User: The target is UPF0250 protein J057_03875 from Gammaproteobacteria.

Target sequence: MSEPQPPKIEFPCDYVIKVIGNAAPDFQEFVVEVVERHAPGITEADVTLNESRQGRFTSVQVKIVATGEPQLKALFEELKASGRVHMVL

Starting nanobody, numbered sequentially along the chain: QVQLVESGGGLVQAGGSLRLSCAASGRTSSIVTMAWFRRAPGKEREFVAAINIIFGITYYTDSVKGRFTISRDHAKNTVSLQMNSLRPEDTAVYYCAAISYDRATGEFLASWGQGTRVTVSA

Co-folded model of the target and the binder:
């Protein structure tokens, strides 16, 4: 069998990110604000919110137009640095 | 479509170290993140650490920060968890997970390994 290839992203493209953190009333607004700074033009149709049944965790899924690896890396690093995010997919 | 094989578990004294490995095979090109979770006796599975495959960005739950290090072999879809300064509360079955994004369906999908047992004795 051929060896697995590293993931390859061809830009620009539609790219879906999923941000997971502790539930808070402003978590969706927080995620959208950070994402908007890196990928302007997000609409409500691009955002999906899911909360756990107990309300402990929230995931925010956002569809963006990704323009390059520097953009995605900067976005992921800002989300991580916030201290509010468990994981970005 | 993705198969995960964990290794490296065992019995170790408190203060000791173990290194877990997880090898991914199958349809690995869609994997965006690899992660470790654990389940202690009588508890729910909890997040331990994750690594973004493209950028190498790492995430840790607070209780393991500074003690555990997740890393990836650049040539293979293999991740490791270096566990130092182990404590009895780290005793758990550790599970590897691979999270894939399917562009055709727009869905994130998780694949799980069988688990490897880590026991930390006082």

All structures and binding effects discussed here are predicted rather than measured.

What happens when the nanobody's Phe55 is mutated to Tyr?

Reply: Phe55 to Tyr is predicted to impair binding severely. In CDR2, Phe55 rests against the target's helical residues Glu69, Leu72, Lys73 and Phe76, whereas the variant has no reliable pose. The added hydroxyl may be hard to accommodate on this patch.

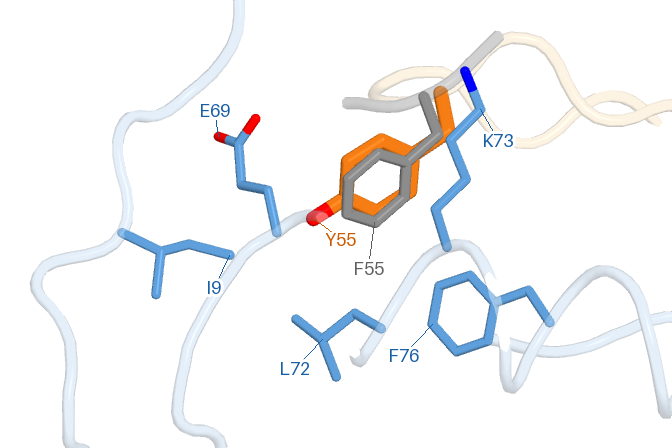
Phe55 to Tyr, with the old side chain in gray, the new one in orange, and target residues including Leu72 and Phe76 in blue. These views use one predicted model apiece and draw its polar contacts as dashes; the text counts only contacts that most of the models share.

User: What about Ser29 to Gly in CDR1?

Reply: Predicted binding is essentially unchanged. Ser29 has no stable contact, and glycine only grazes target Pro7, so the serine seems to contribute little. The starting design remains the current lead.

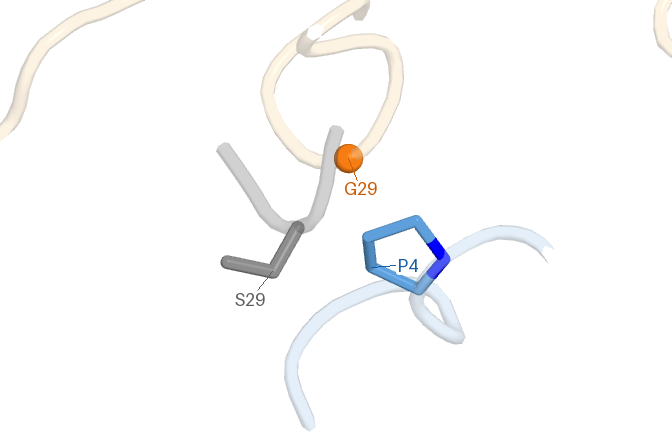
Ser29 to Gly, shown with target Pro4.

User: And Phe108 to Ile in CDR3?

Reply: This mutation is predicted to impair binding. Phe108 lies across the target's strand residues Val16, Lys18, Gln61 and Leu89. The variant cannot be placed with confidence, but a smaller, branched side chain probably covers that surface less well than a flat ring.

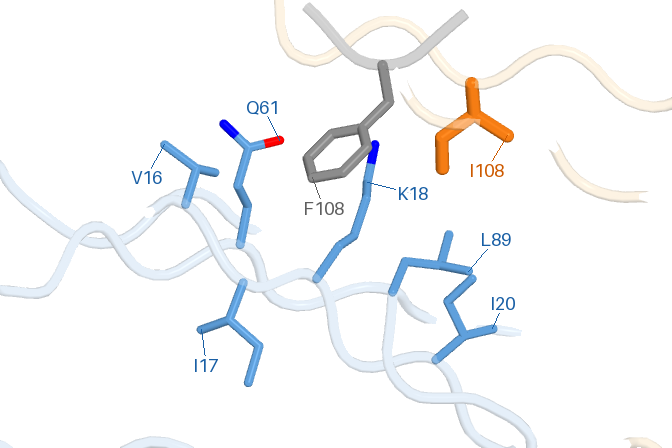
Phe108 to Ile, with target Val16, Lys18, Gln61 and Leu89.

User: How does Tyr101 to His fare in the same loop?

Reply: It is predicted to leave binding about the same. Both rings sit against target Val16, suggesting that the smaller histidine is enough for this contact. The mutation is not carried forward.

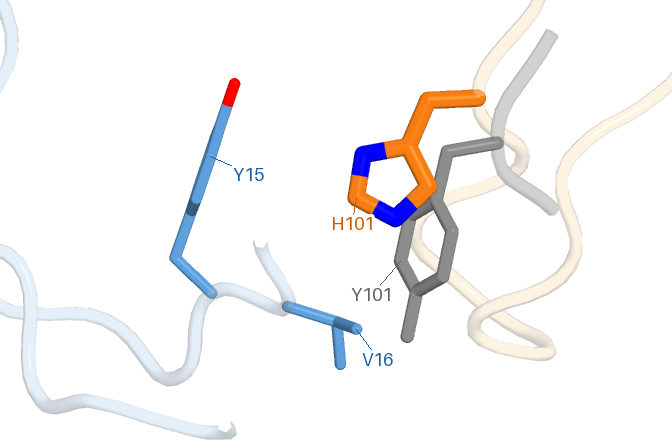
Tyr101 to His, beside target Tyr15 and Val16.

User: What does Ala50 to Phe do in CDR2?

Reply: It is predicted to impair binding greatly. The methyl group of Ala50 meets target Met87, and with phenylalanine no convincing complex emerges. There is probably too little room for a bulky ring.

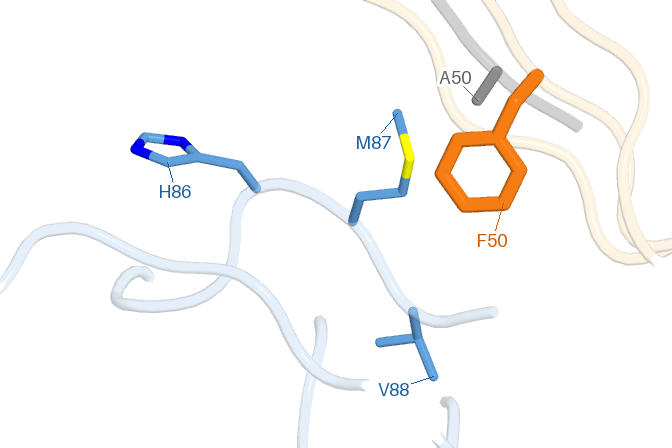
Ala50 to Phe, with target His86, Met87 and Val88.

User: Suppose Ile54 to Phe is combined with Phe108 to Pro.

Reply: Together they are predicted to impair binding. In the current lead, Ile54 of CDR2 touches target Ile9, while Phe108 spans the target's strands. The variant's pose is uncertain. Proline removes the ring and constrains the backbone, a plausible cost, but the two mutations' effects cannot be separated.

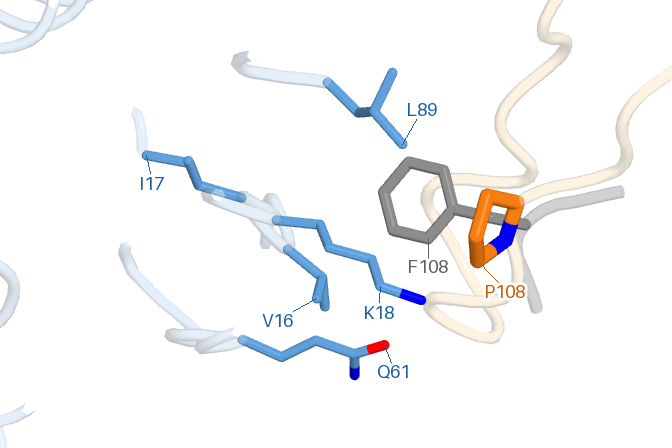
Phe108 to Pro, with target Val16, Lys18, Gln61 and Leu89.

User: What about Thr33 to Asn with Asn52 to His?

Reply: The pair makes little difference to predicted binding. In CDR1, Asn33 keeps threonine's contact with target Leu89 and adds a hydrogen bond to the backbone of target Val88. In CDR2, His52 meets target Phe76, as asparagine does. The extra bond brings no net gain, and the variant is set aside.

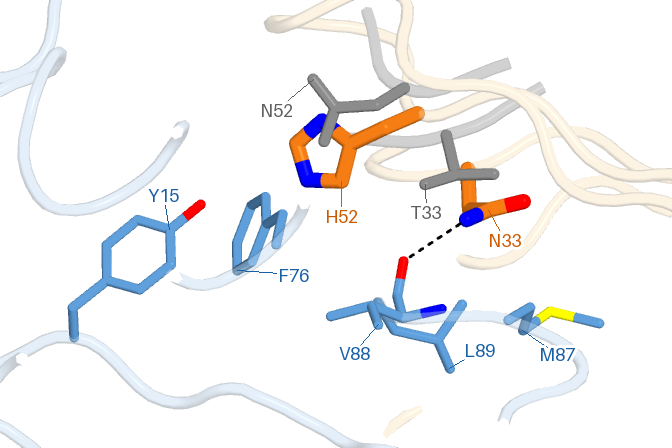
Thr33 to Asn and Asn52 to His, with target Phe76, Val88 and Leu89.

User: How does Ile57 to His compare?

Reply: This CDR2 mutation is predicted to impair binding sharply. Ile57 leans on target Phe76 and Glu77, and the histidine variant has no dependable pose. A polar ring may be a poor substitute for aliphatic packing against the helix.

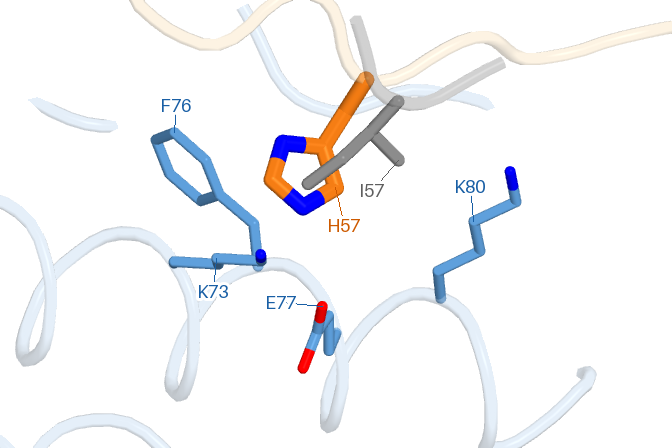
Ile57 to His, with target Lys73, Phe76, Glu77 and Lys80.

User: And Asn52 to Phe together with Phe55 to Arg?

Reply: This variant is predicted to impair binding severely. Both original residues touch target Phe76, and their replacements cannot be positioned reliably. Extra bulk at 52 could crowd the site, or Arg55 could bring an unwelcome positive charge near target Lys73.

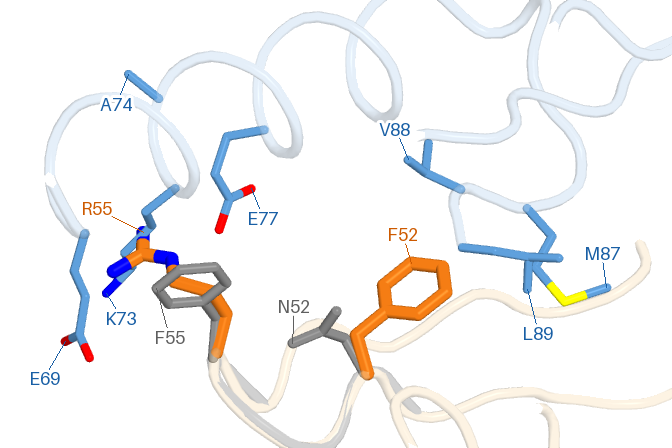
Asn52 to Phe and Phe55 to Arg, overlaid on the current lead's pose, with target Glu69, Lys73, Val88 and Leu89.

User: What if Phe55 to Arg comes with Ile54 to Leu instead?

Reply: Again, binding is predicted to be greatly impaired. Ile54 normally contacts target Ile9 and Phe55 the target helix, but this variant's contacts are unresolved. Arginine is common to both pairs, which makes it a suspect, although neither isolates it.

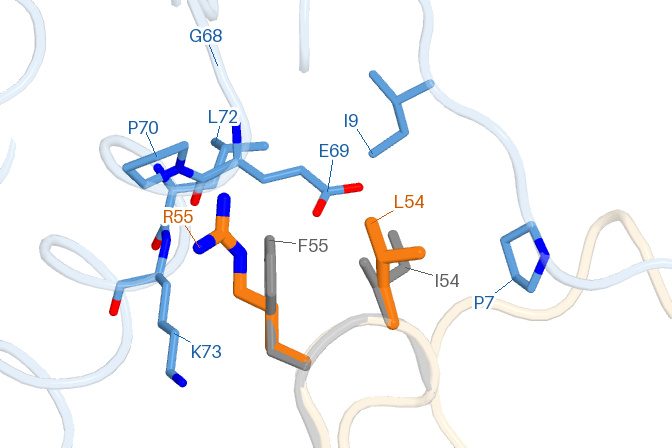
Ile54 to Leu and Phe55 to Arg, overlaid on the current lead's pose, with target Ile9, Glu69, Leu72 and Lys73.

User: What is the effect of Thr33 to Asp?

Reply: It is predicted to impair binding strongly. Thr33 sits against target Leu89, while the aspartate variant yields no trustworthy arrangement. A negative charge beside that hydrophobic residue is likely costly, which fits the milder result for the pair containing neutral Asn33.

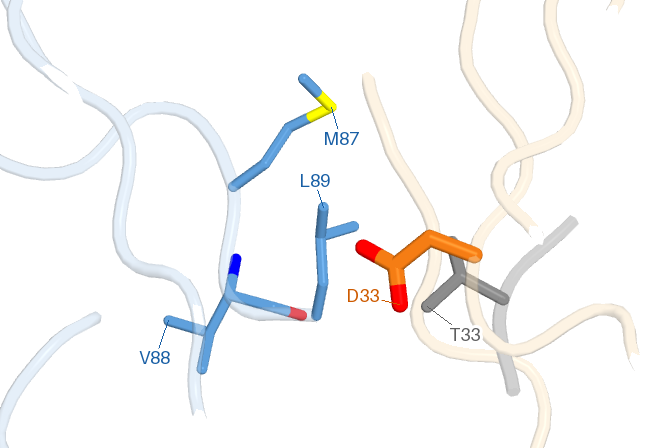
Thr33 to Asp, with target Met87, Val88 and Leu89.

User: And Tyr59 to Leu in CDR2?

Reply: Leucine here is predicted to impair binding by a wide margin. Tyr59 reaches from Lys80 on the target's helix to His86, Met87 and Val88 on its strand. The variant's placement is unclear, but leucine probably lacks the reach and flat surface to bridge them.

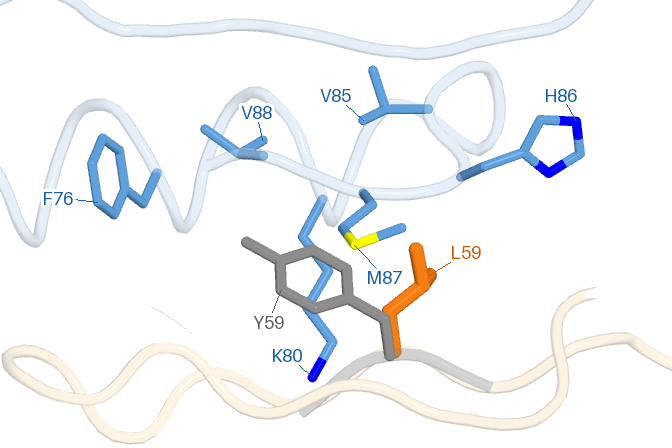
Tyr59 to Leu, overlaid on the current lead's pose, with target Lys80, His86, Met87 and Val88.

User: What does Asn52 to His do alone?

Reply: It is predicted to improve binding, and this variant becomes the current lead. His52 retains the contact with target Phe76, perhaps offering a better surface for that aromatic ring. Elsewhere, the nanobody's Gly106 gains a backbone hydrogen bond to target Gln61. The result suggests that Thr33 to Asn cancels histidine's benefit in the earlier pair.

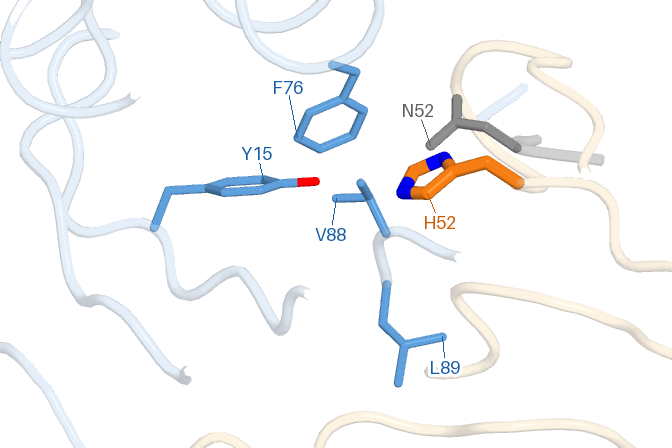
Asn52 to His, with target Tyr15, Phe76, Val88 and Leu89.

User: From there, what about Phe55 to Leu with Gly56 to Asp?

Reply: The combination is predicted to improve binding, so both mutations join the current lead. Leu55 keeps phenylalanine's contacts with target Leu72 and Phe76 but loses target Glu69, while the nanobody's Ile57 gains target Lys73. Neither glycine nor aspartate at 56 makes a lasting contact. A compact hydrophobic residue may let CDR2 settle better, or aspartate may influence the loop's shape, but neither can be credited alone.

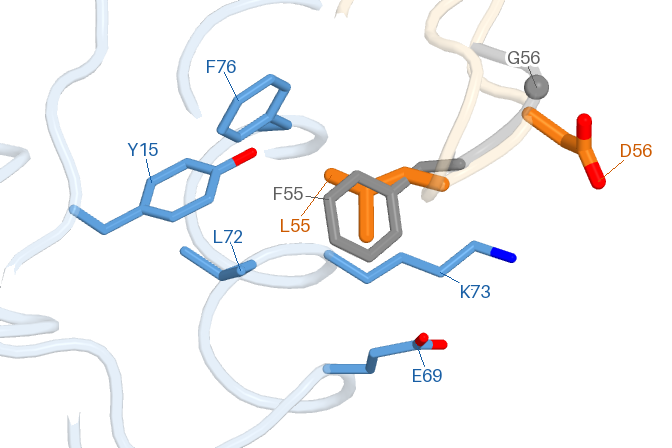
Phe55 to Leu and Gly56 to Asp, with target Glu69, Leu72, Lys73 and Phe76.

User: How does Ile57 to Leu fare?

Reply: The swap is predicted to impair binding. Ile57 now touches target Lys73, Phe76 and Glu77, and leucine loses the lysine. Taken with the histidine result, this suggests that isoleucine's shape matters as well as its hydrophobicity.

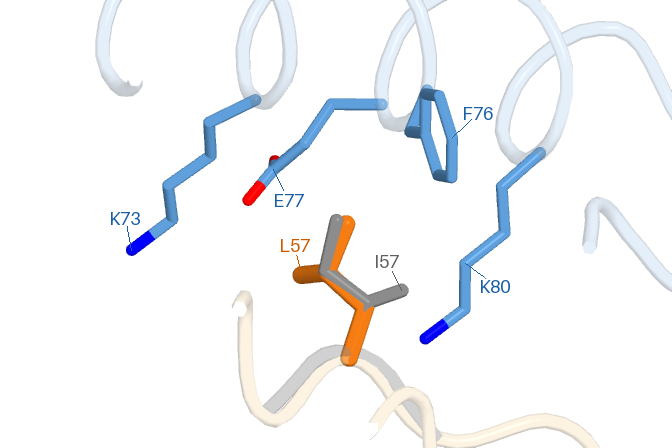
Ile57 to Leu, with target Lys73, Phe76, Glu77 and Lys80.

User: What happens with Tyr59 to Val?

Reply: Valine is predicted to impair binding severely. It still touches target Lys80 but gives up target His86, Met87 and Val88. Target Met87 gains the nanobody's Phe37 and loses its Ala50. In CDR3, Gly106 loses its bond to target Gln61, and Phe108 loses a contact with target Ile17. Shortening this side chain appears to disturb the wider interface.

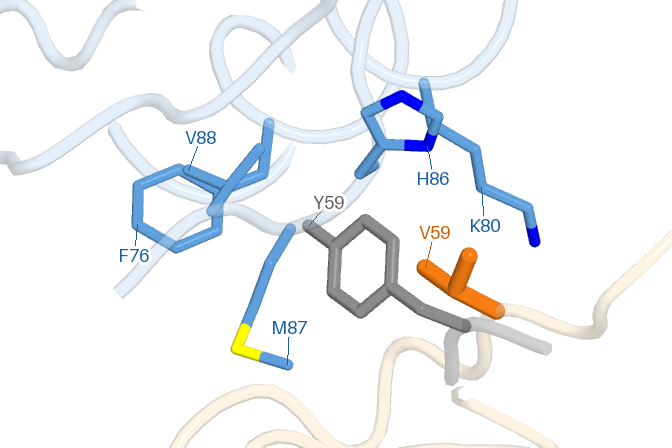
Tyr59 to Val, with target Lys80, His86, Met87 and Val88.

User: And Gly106 to Tyr?

Reply: This CDR3 mutation is predicted to impair binding. Tyrosine reaches target Val16 and Lys63, but glycine's backbone hydrogen bond to target Gln61 disappears. The nanobody's Tyr101 gains contact with target Tyr15 and a hydrogen bond to the backbone of target Val16, while Phe108 loses target Ile17 and Gln61. The new contacts apparently fail to repay those displaced.

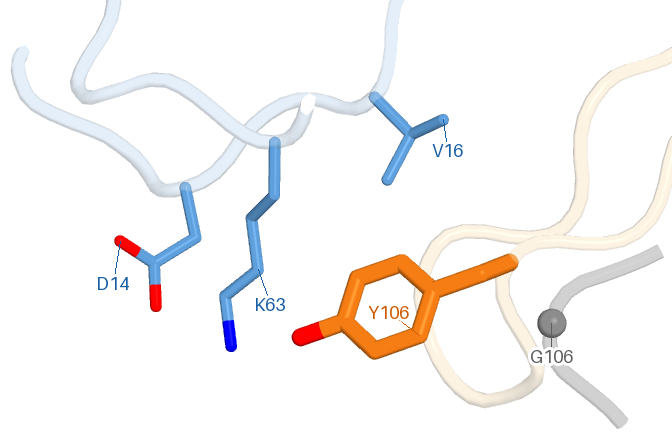
Gly106 to Tyr, with target Asp14, Val16 and Lys63.

User: What about Ser29 to Lys?

Reply: No appreciable change in binding is predicted. Serine now brushes target Pro7, and lysine lies more fully against it. As with glycine, this peripheral position seems to matter little, and the current lead keeps Ser29.

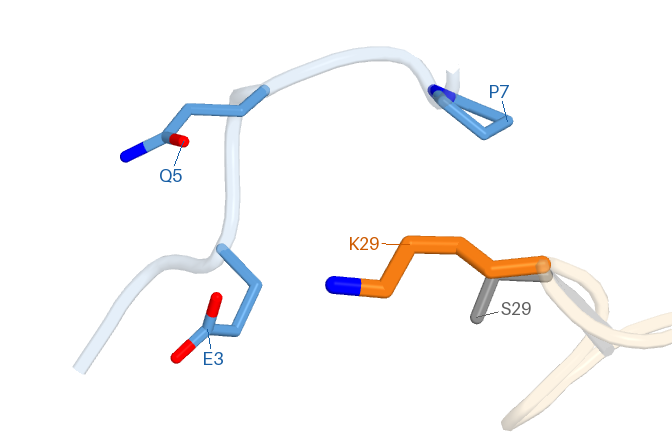
Ser29 to Lys, with target Glu3, Gln5 and Pro7.

User: What does Ile54 to Leu do alone?

Reply: It is predicted to improve binding and is carried forward. Leucine preserves isoleucine's contacts with target Ile9 and Glu69 and adds target Tyr15. Branching farther from the backbone may help it reach that ring. This also points toward Arg55 as the problem in their earlier pairing, though the surrounding sequence differs.

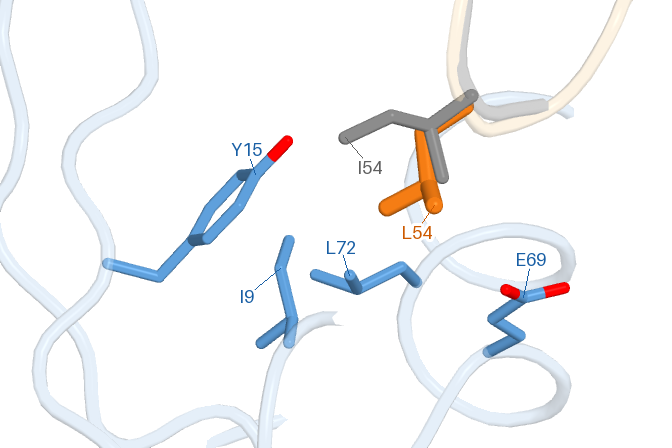
Ile54 to Leu, with target Ile9, Tyr15, Glu69 and Leu72.

User: Which design is best overall, and what does this target want from a binder?

Reply: The best combines Asn52 to His, Ile54 to Leu, Phe55 to Leu and Gly56 to Asp, all in CDR2. Together they are predicted to improve binding greatly over the start.

Its sequence is: QVQLVESGGGLVQAGGSLRLSCAASGRTSSIVTMAWFRRAPGKEREFVAAIHILLDITYYTDSVKGRFTISRDHAKNTVSLQMNSLRPEDTAVYYCAAISYDRATGEFLASWGQGTRVTVSA

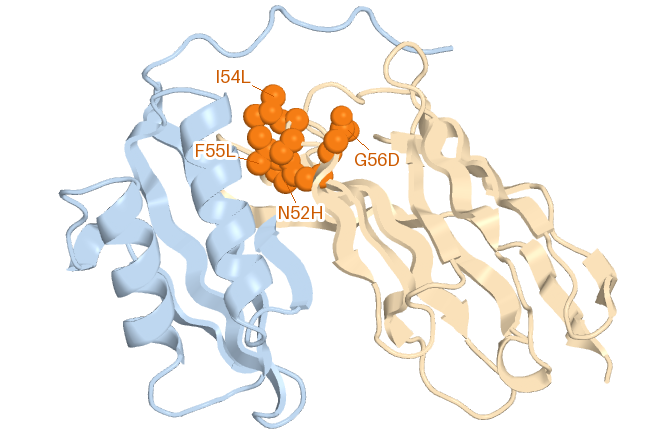
The final complex, with the target in pale blue, the nanobody in pale orange, and side chains that differ from the start as orange spheres.

Around the target's helix, especially its Phe76, the predictions favor a closely fitted CDR2: histidine at 52, isoleucine at 57, and a nonpolar residue at 55, where leucine paired with Asp56 does best. Leu54 extends that surface toward target Ile9 and Tyr15, and the backbone of the nanobody's Thr58 forms a hydrogen bond with target Lys80.

Across the target's strands, they favor broad aromatic side chains, with the nanobody's Tyr59 bridging helix and strand and its Phe108 covering the patch around target Val16. Small residues suit the nanobody positions nearby: Ala50 against target Met87, uncharged Thr33 against target Leu89, and Gly106 bonded to target Gln61. Nanobody positions 29 and 101 tolerate the substitutions tried.

The predictions argue against bulk at nanobody positions 50 and 106, negative charge at 33, tyrosine and probably arginine at 55, histidine or leucine at 57, and removing the rings at 59 and 108. They favor added contacts when the existing packing survives, and even then an extra contact does not always help.